Minibinder variants against a Hymenobacter YcfA family protein

A leucine on a helix of the target, a YcfA family protein from Hymenobacter, stood out in the binding site, with side chains from both helices of the 66-residue starting minibinder gathered around it. All structures and binding outcomes described here were predicted by computation, and none was measured in an experiment.

Target sequence: MKSIPYQQYVALLKVLGLVHIRTEASHQHWDFSAGSGKTLLRMVTIREKDRDIPLLHMHTNLVTLELSGVVTKEEFNKLLAEQANPKAARAAQKRRKKNEE

Starting binder sequence: SPPSPREIKAMKAFLKMVESEVKHNPSEDSMEDVRESTPEFMELMAALKKAEEAEEAAASGAGPPQ

In silico complex, binder last:
Amino acid sequence: MKSIPYQQYVALLKVLGLVHIRTEASHQHWDFSAGSGKTLLRMVTIREKDRDIPLLHMHTNLVTLELSGVVTKEEFNKLLAEQANPKAARAAQKRRKKNEE
Amino acid sequence: SPPSPREIKAMKAFLKMVESEVKHNPSEDSMEDVRESTPEFMELMAALKKAEEAEEAAASGAGPPQ
């Protein structure tokens, strides 16, 4: 697992169904909404100002998610890689049809 | 009470990651990351222990203590 940009990590949390609950001392706390029917053992936290999420925080969050039954380590790493390499960017890099008419 | 297999596994994984973080990036930023993550991890361990105790109580048929 490697560190990724903050925006990509937030996108991953949203894919998992988490919502931003509150910000406290420059830390964002994410959890399931009350009506989701899912629970975490503890809220997931990220520092608001980090450009890349620290690896230690990513690991602590992964342990929380796995122990809460939300995702396995393998699934989390798959989702993480998908956020780091969006399909649209790869599609755009592929050859475009020439603009000749 | 003694820690469960899940608690032991989680604690070993965390301590290994802390050791790796400090070794790979021995700086004030790395130390701050450890300082911030440790109480969060301890809260996770406490929540896990409480959840496992509740599961064990339900499995024994005792039900909630209240």

That leucine, target L56, met F14, M17 and V18 of the binder's first helix and V34 and S37 of its second. The second helix also paired acidic side chains with target R42 and R47 and laid L44, A47 and L48 against target L41. Each trial mutated the parent sequence, meaning the best design up to that point, and mutations were carried forward only if they improved on it.

Trial 1 combined M17A and V34T, and this variant of the parent sequence was predicted to be a weaker binder. Binder M17 had rested against target L56 and H59, while V34 reached L56 from the other helix. The variant could not be placed reliably on the target. Both mutations reduced the hydrophobic surface offered to L56, a plausible cause, although their effects could not be separated.

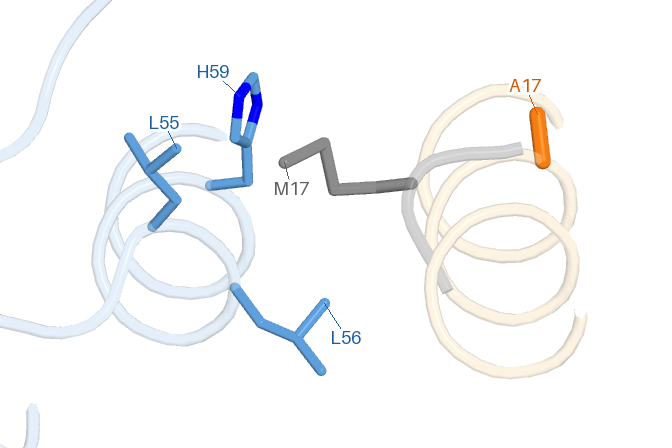
M17A overlaid on the parent pose near target L55, L56 and H59, with the old side chain in gray, the new one in orange and target residues in blue. Here and below, any dashes link polar atoms that lie close in one sampled model; a bond that most other predictions lack is treated as absent in the text.

In trial 2, there was reason to expect that L48I made binding weaker. Binder L48, on the second helix, had leaned on target L41, and no dependable binding arrangement emerged with isoleucine. The two side chains are the same size, so the loss may reflect shape, as isoleucine branches closer to the backbone and suits a helix less well.

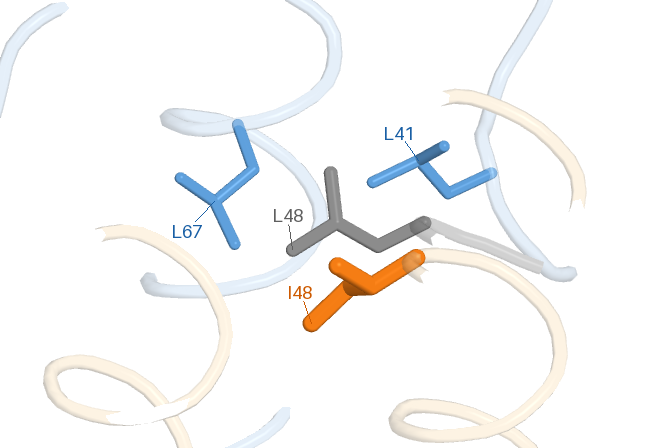
L48I beside target L41 and L67.

When V34I and L48F were introduced in trial 3, the modelled complex was weaker. Binder V34 and L48 had touched target L56 and L41 respectively, and the placement of their replacements was uncertain. Both mutations added hydrophobic bulk, which suggested that at least one of the positions needed a particular fit more than extra surface.

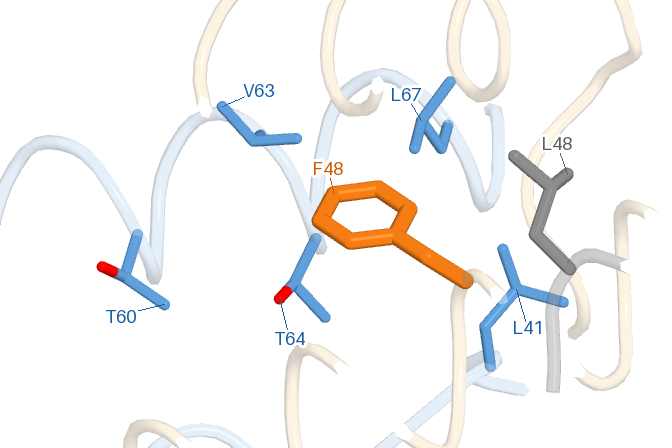
L48F overlaid on the parent pose, with target L41, T60, V63, T64 and L67.

In trial 4, A47Q likely disfavored complex formation, according to the prediction. The methyl group of binder A47 had sat against target L41, whereas the glutamine variant had no well-defined pose. A longer, polar side chain was probably a poor neighbor for that leucine.

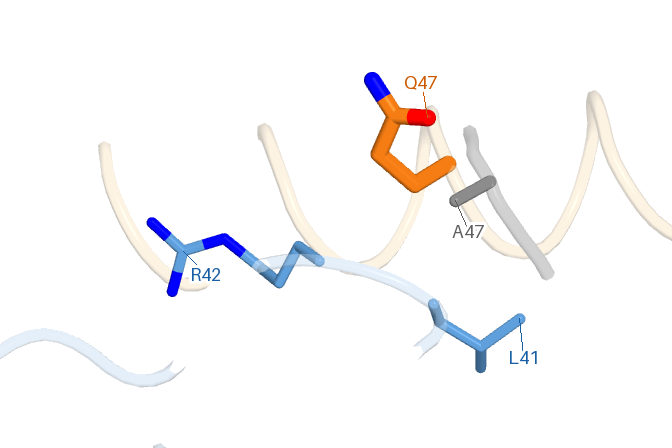
A47Q beside target L41 and R42.

The A10L and M17F mutations of trial 5 were predicted to hurt binding. On the first helix, binder A10 had only grazed target V63 and L67, and M17 had contacted target L56 and H59. No new contacts could be assigned with confidence. Leucine may have crowded the interface, or a rigid ring may have fitted less well than flexible methionine, but neither mutation was tried alone.

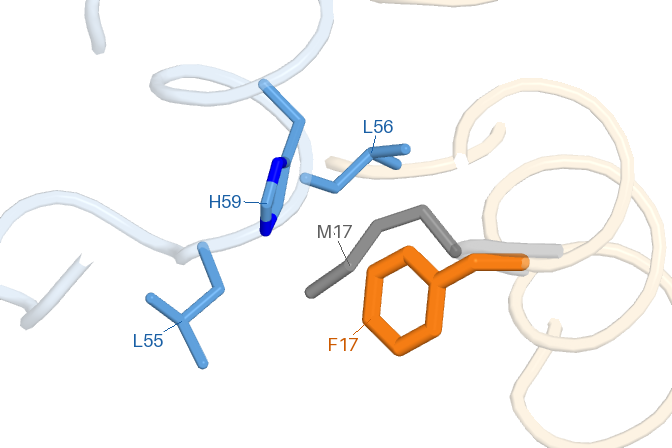
M17F beside target L55, L56 and H59.

Trial 6 introduced S37A, and the variant was predicted to be a stronger binder than the parent sequence. Binder S37, on the second helix, had touched target L56 and formed a hydrogen bond with target H57. Alanine kept the leucine contact and gave up the bond. Its nonpolar character beside L56 and its greater tendency to form a helix may have outweighed that loss. S37A was carried forward.

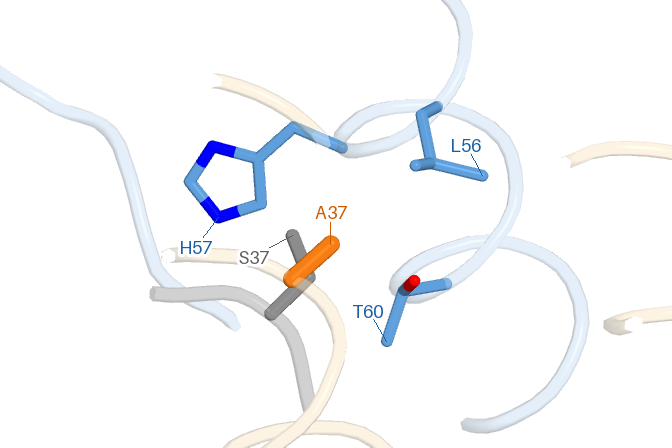
S37A beside target L56, H57 and T60.

In trial 7, there was reason to expect that E40W weakened binding. Binder E40, on the second helix, had lain against target R42 and hydrogen-bonded to target T45. Tryptophan kept the R42 contact and reached target T60, but lacked the bond. Elsewhere, binder M17 gained a contact with T60, both F14 and M17 came away from target L56, and binder D33 lost its salt bridge to target R47. In this sequence, making room for the large ring appeared to disturb the rest of the interface.

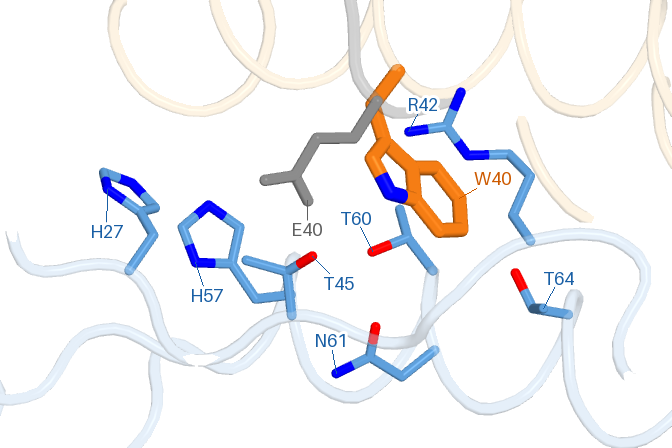
E40W among target residues including R42, T45, H57 and T60.

When F14S was introduced in trial 8, the computed complex was far weaker. The ring of binder F14 had covered part of target L56, and the serine variant could not be positioned with any certainty. A small hydroxyl side chain presumably could not replace that hydrophobic cover.

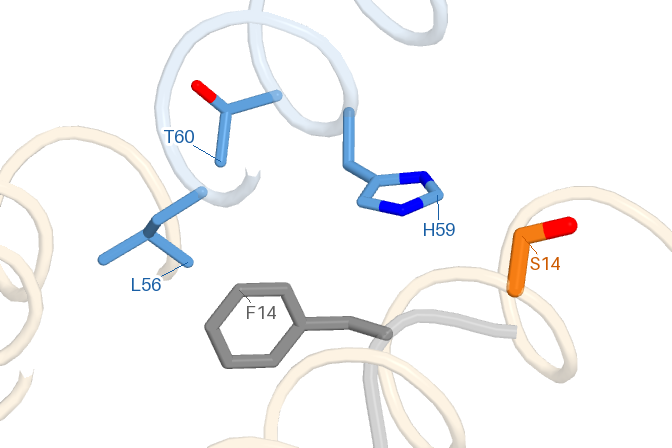
F14S beside target L56, H59 and T60.

In trial 9, the prediction was that A13G likely favored complex formation. This position on the binder's first helix only brushed target H59, whether it held alanine or glycine. New contacts appeared farther along the helix, between binder M17 and target L55 and between binder E21 and target L56. The helix may have settled a little differently, but the local contacts did not explain the gain, and glycine usually destabilizes helices. A13G joined S37A in the parent sequence.

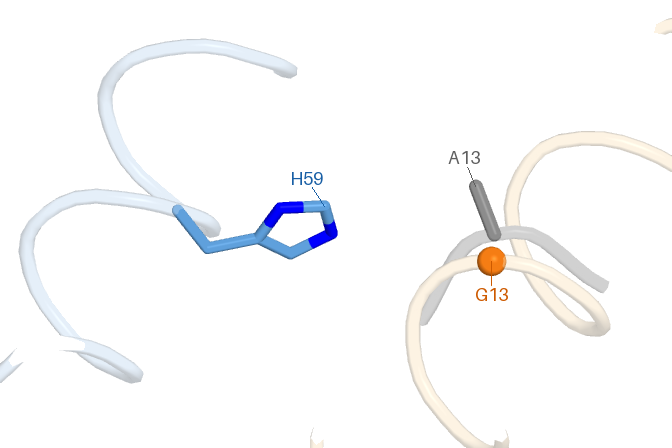
A13G beside target H59.

The E21R mutation of trial 10 was predicted to hurt binding severely. Binder E21 had touched target L56 without forming a salt bridge, and the arginine variant gave no trustworthy pose. A bulkier, positive side chain may have been unwelcome on a target rich in lysine and arginine, though the leucine contact alone did not account for so large a loss.

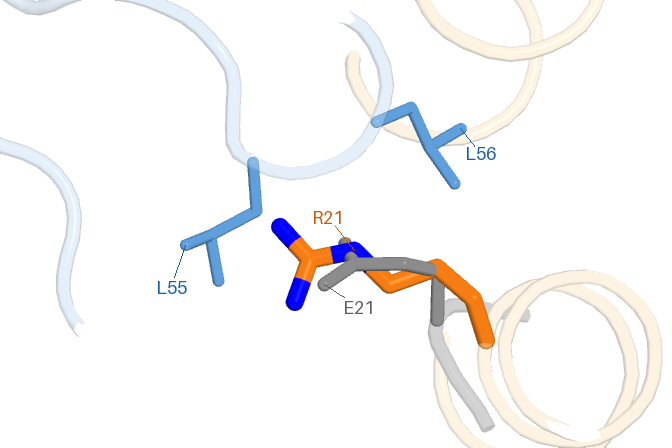
E21R beside target L55 and L56.

Trial 11 made the E36K variant of the parent sequence, which was predicted to be a far weaker binder. Binder E36, on the second helix, had lain along target R47 and formed a salt bridge with it. With lysine, the binding arrangement was unresolved. The likely reason was that reversing the charge turned an attraction to R47 into a repulsion.

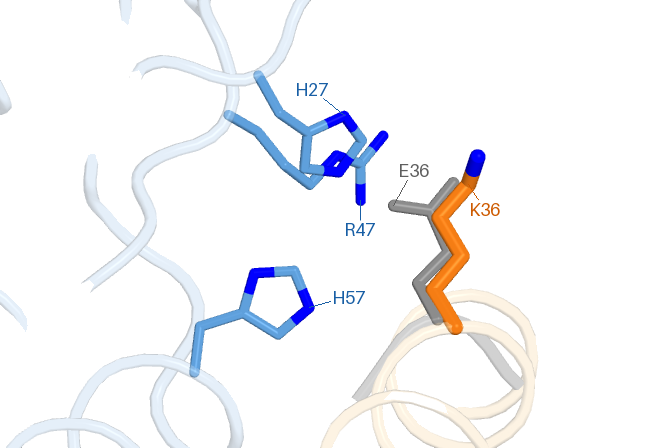
E36K overlaid on the parent pose, with target H27, R47 and H57.

In trial 12, there was reason to expect that E40K made binding neither appreciably stronger nor weaker. Like the glutamate before it, binder K40 rested against target R42 and hydrogen-bonded to target T45. Neither residue formed a salt bridge, so a long side chain with a polar tip apparently served about equally with either charge. The parent sequence kept E40.

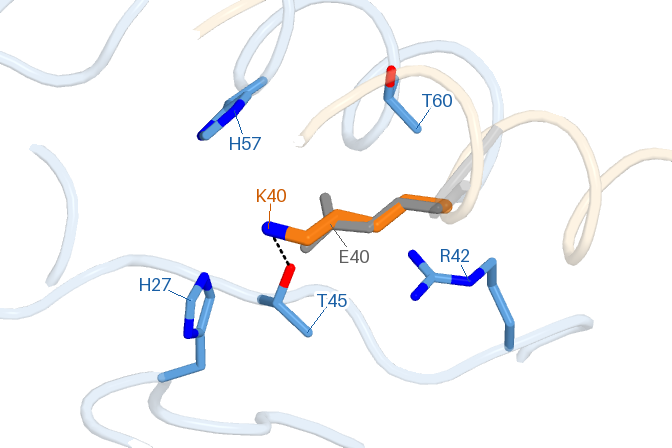
E40K among target H27, R42, T45, H57 and T60.

When F41D was introduced in trial 13, the predicted complex was much weaker. Binder F41, on the second helix, had pressed against target T60, and the aspartate variant found no convincing position. Burying a charge in place of an aromatic ring is generally costly, and here it may have disrupted the interface, the binder's own packing or both.

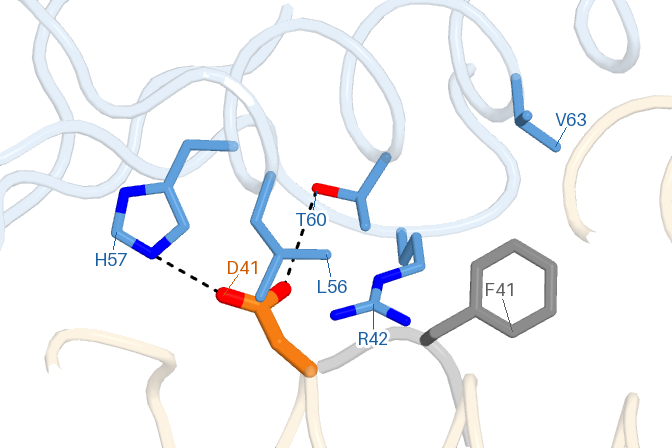
F41D among target R42, L56, H57, T60 and V63.

In trial 14, M17L with A37S likely disfavored complex formation, by a wide predicted margin. In the parent sequence, binder M17 contacted target L55 and H59, while A37 lightly touched target L56, H57 and T60. The variant's contacts were too uncertain to read. A37S reversed the favorable mutation of trial 6 and so probably contributed, but the share due to M17L remained unknown.

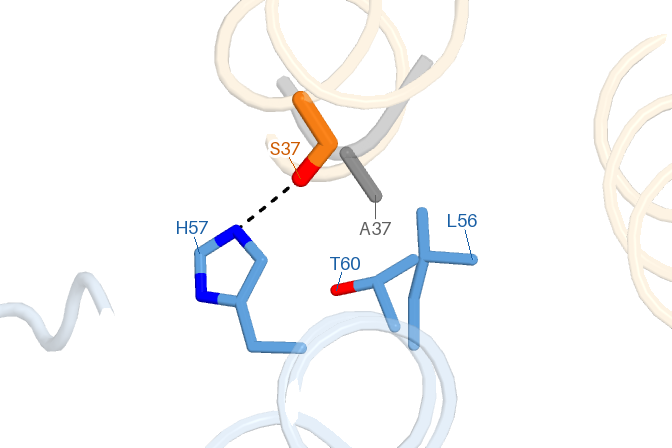
A37S beside target L56, H57 and T60.

The D33L and E40W mutations of trial 15 were predicted to help binding greatly. Binder D33 had formed a salt bridge with target R47 and touched target P54. Leucine gave up the bridge, stayed against the proline and made a backbone hydrogen bond to target H57. At binder position 40, tryptophan lost glutamate's hydrogen bond to target T45, but spread across target R42, T45, H57 and T60 and made a backbone hydrogen bond to R42. Binder E32 also gained a salt bridge to target K49, while binder E21 left target L56.

E40W alone had been unfavorable in trial 7, so its effect seemed to depend on its surroundings. Leucine, a natural partner for the nonpolar proline, may have let the second helix seat the ring without pulling F14 from target L56. However, D33L was never tried alone, and the parent sequence had acquired A13G in the meantime, so the gain could not be assigned to one mutation. Both were carried forward.

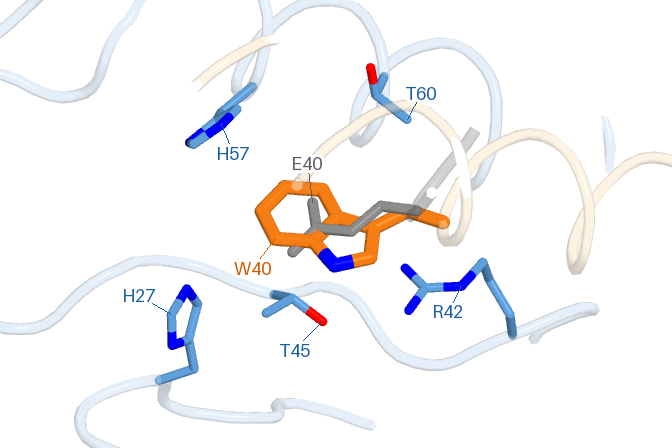
E40W among target H27, R42, T45, H57 and T60.

Trial 16 combined W40Y and L48V, giving a variant predicted to be a far weaker binder than the parent sequence. Binder W40 had spanned the patch around target R42 and H57, and L48 had met target L41. The new residues could not be located reliably. Tyrosine offers a smaller ring system and valine a shorter reach, so either could have loosened the packing. Valine also shares the early branching of the isoleucine that fared poorly in trial 2.

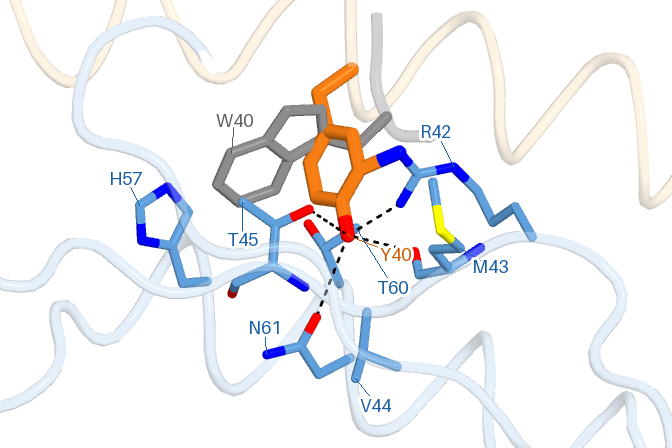
W40Y among target residues including R42, T45, H57 and T60.

In trial 17, there was reason to expect that V34R made binding far weaker. Binder V34 had belonged to the hydrophobic group around target L56, and no credible pose was obtained with arginine. A long, charged side chain was probably hard to accommodate in the space of a compact valine.

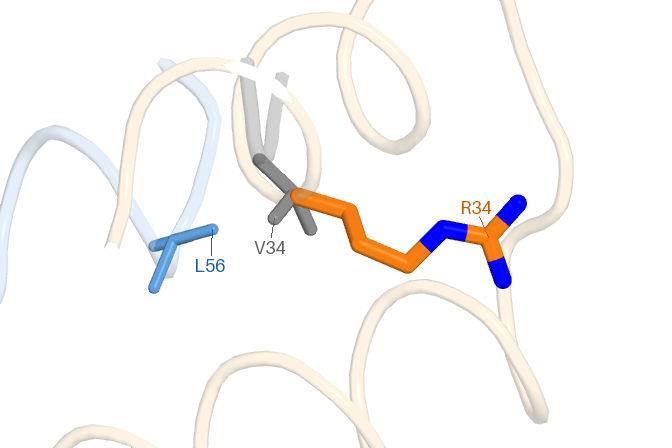
V34R overlaid on the parent pose, with target L56.

When R6V and E32D were introduced in trial 18, the modelled complex was much weaker. Binder R6, on the first helix, had hydrogen-bonded to the backbone of target L67, a residue that valine scarcely reached. Binder E32, on the second helix, had formed salt bridges with target R47 and K49, whereas aspartate held no consistent contact with the target. It kept the charge but was apparently too short. Either loss, or both, could have caused the decline.

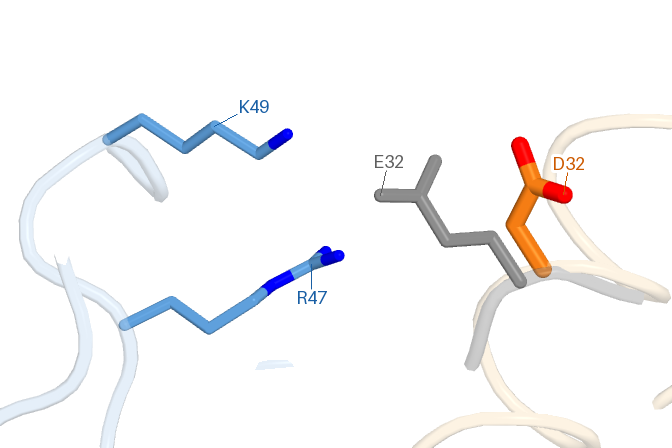
E32D beside target R47 and K49.

The best design overall was the one from trial 15. It carried A13G, D33L, S37A and E40W, had a confidently modelled interface and was predicted to bind far better than the starting sequence.

Final binder sequence: SPPSPREIKAMKGFLKMVESEVKHNPSEDSMELVREATPWFMELMAALKKAEEAEEAAASGAGPPQ

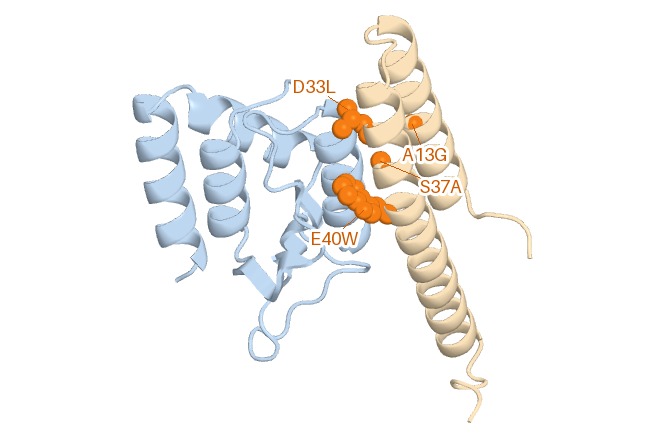
The whole final complex, with the target in pale blue, the binder in pale orange and the side chains that differ from the start as orange spheres.

Taken together, the predictions favored a binder that surrounded target L56 with nonpolar side chains, namely an aromatic F14, a flexible M17, compact V18 and V34, and a small A37, with glycine preferred to alanine at nearby position 13. Along the binder's second helix, they favored L33 against target P54 in combination with W40 across target R42, T45, H57 and T60, and phenylalanine over aspartate at position 41. Target L41 was covered by binder L44, A47 and L48, with alanine preferred at 47 and leucine at 48. Around this hydrophobic face, binder glutamates met the target's positive charges, E32 with R47 and K49, E36 with R47 and E43 with R42, while binder R6 reached the backbone of target L67. Binder V18, E43 and L44 were never varied, so their roles rested on modelled contacts alone.

The predictions disfavored positive side chains at binder positions 21, 34 and 36, polar replacements at 14, 41 and 47, isoleucine at 48, and W40 in a sequence lacking L33 and G13. Every variant that replaced M17, and the one that shortened R6 and E32, also fared worse, although those results came only from paired mutations.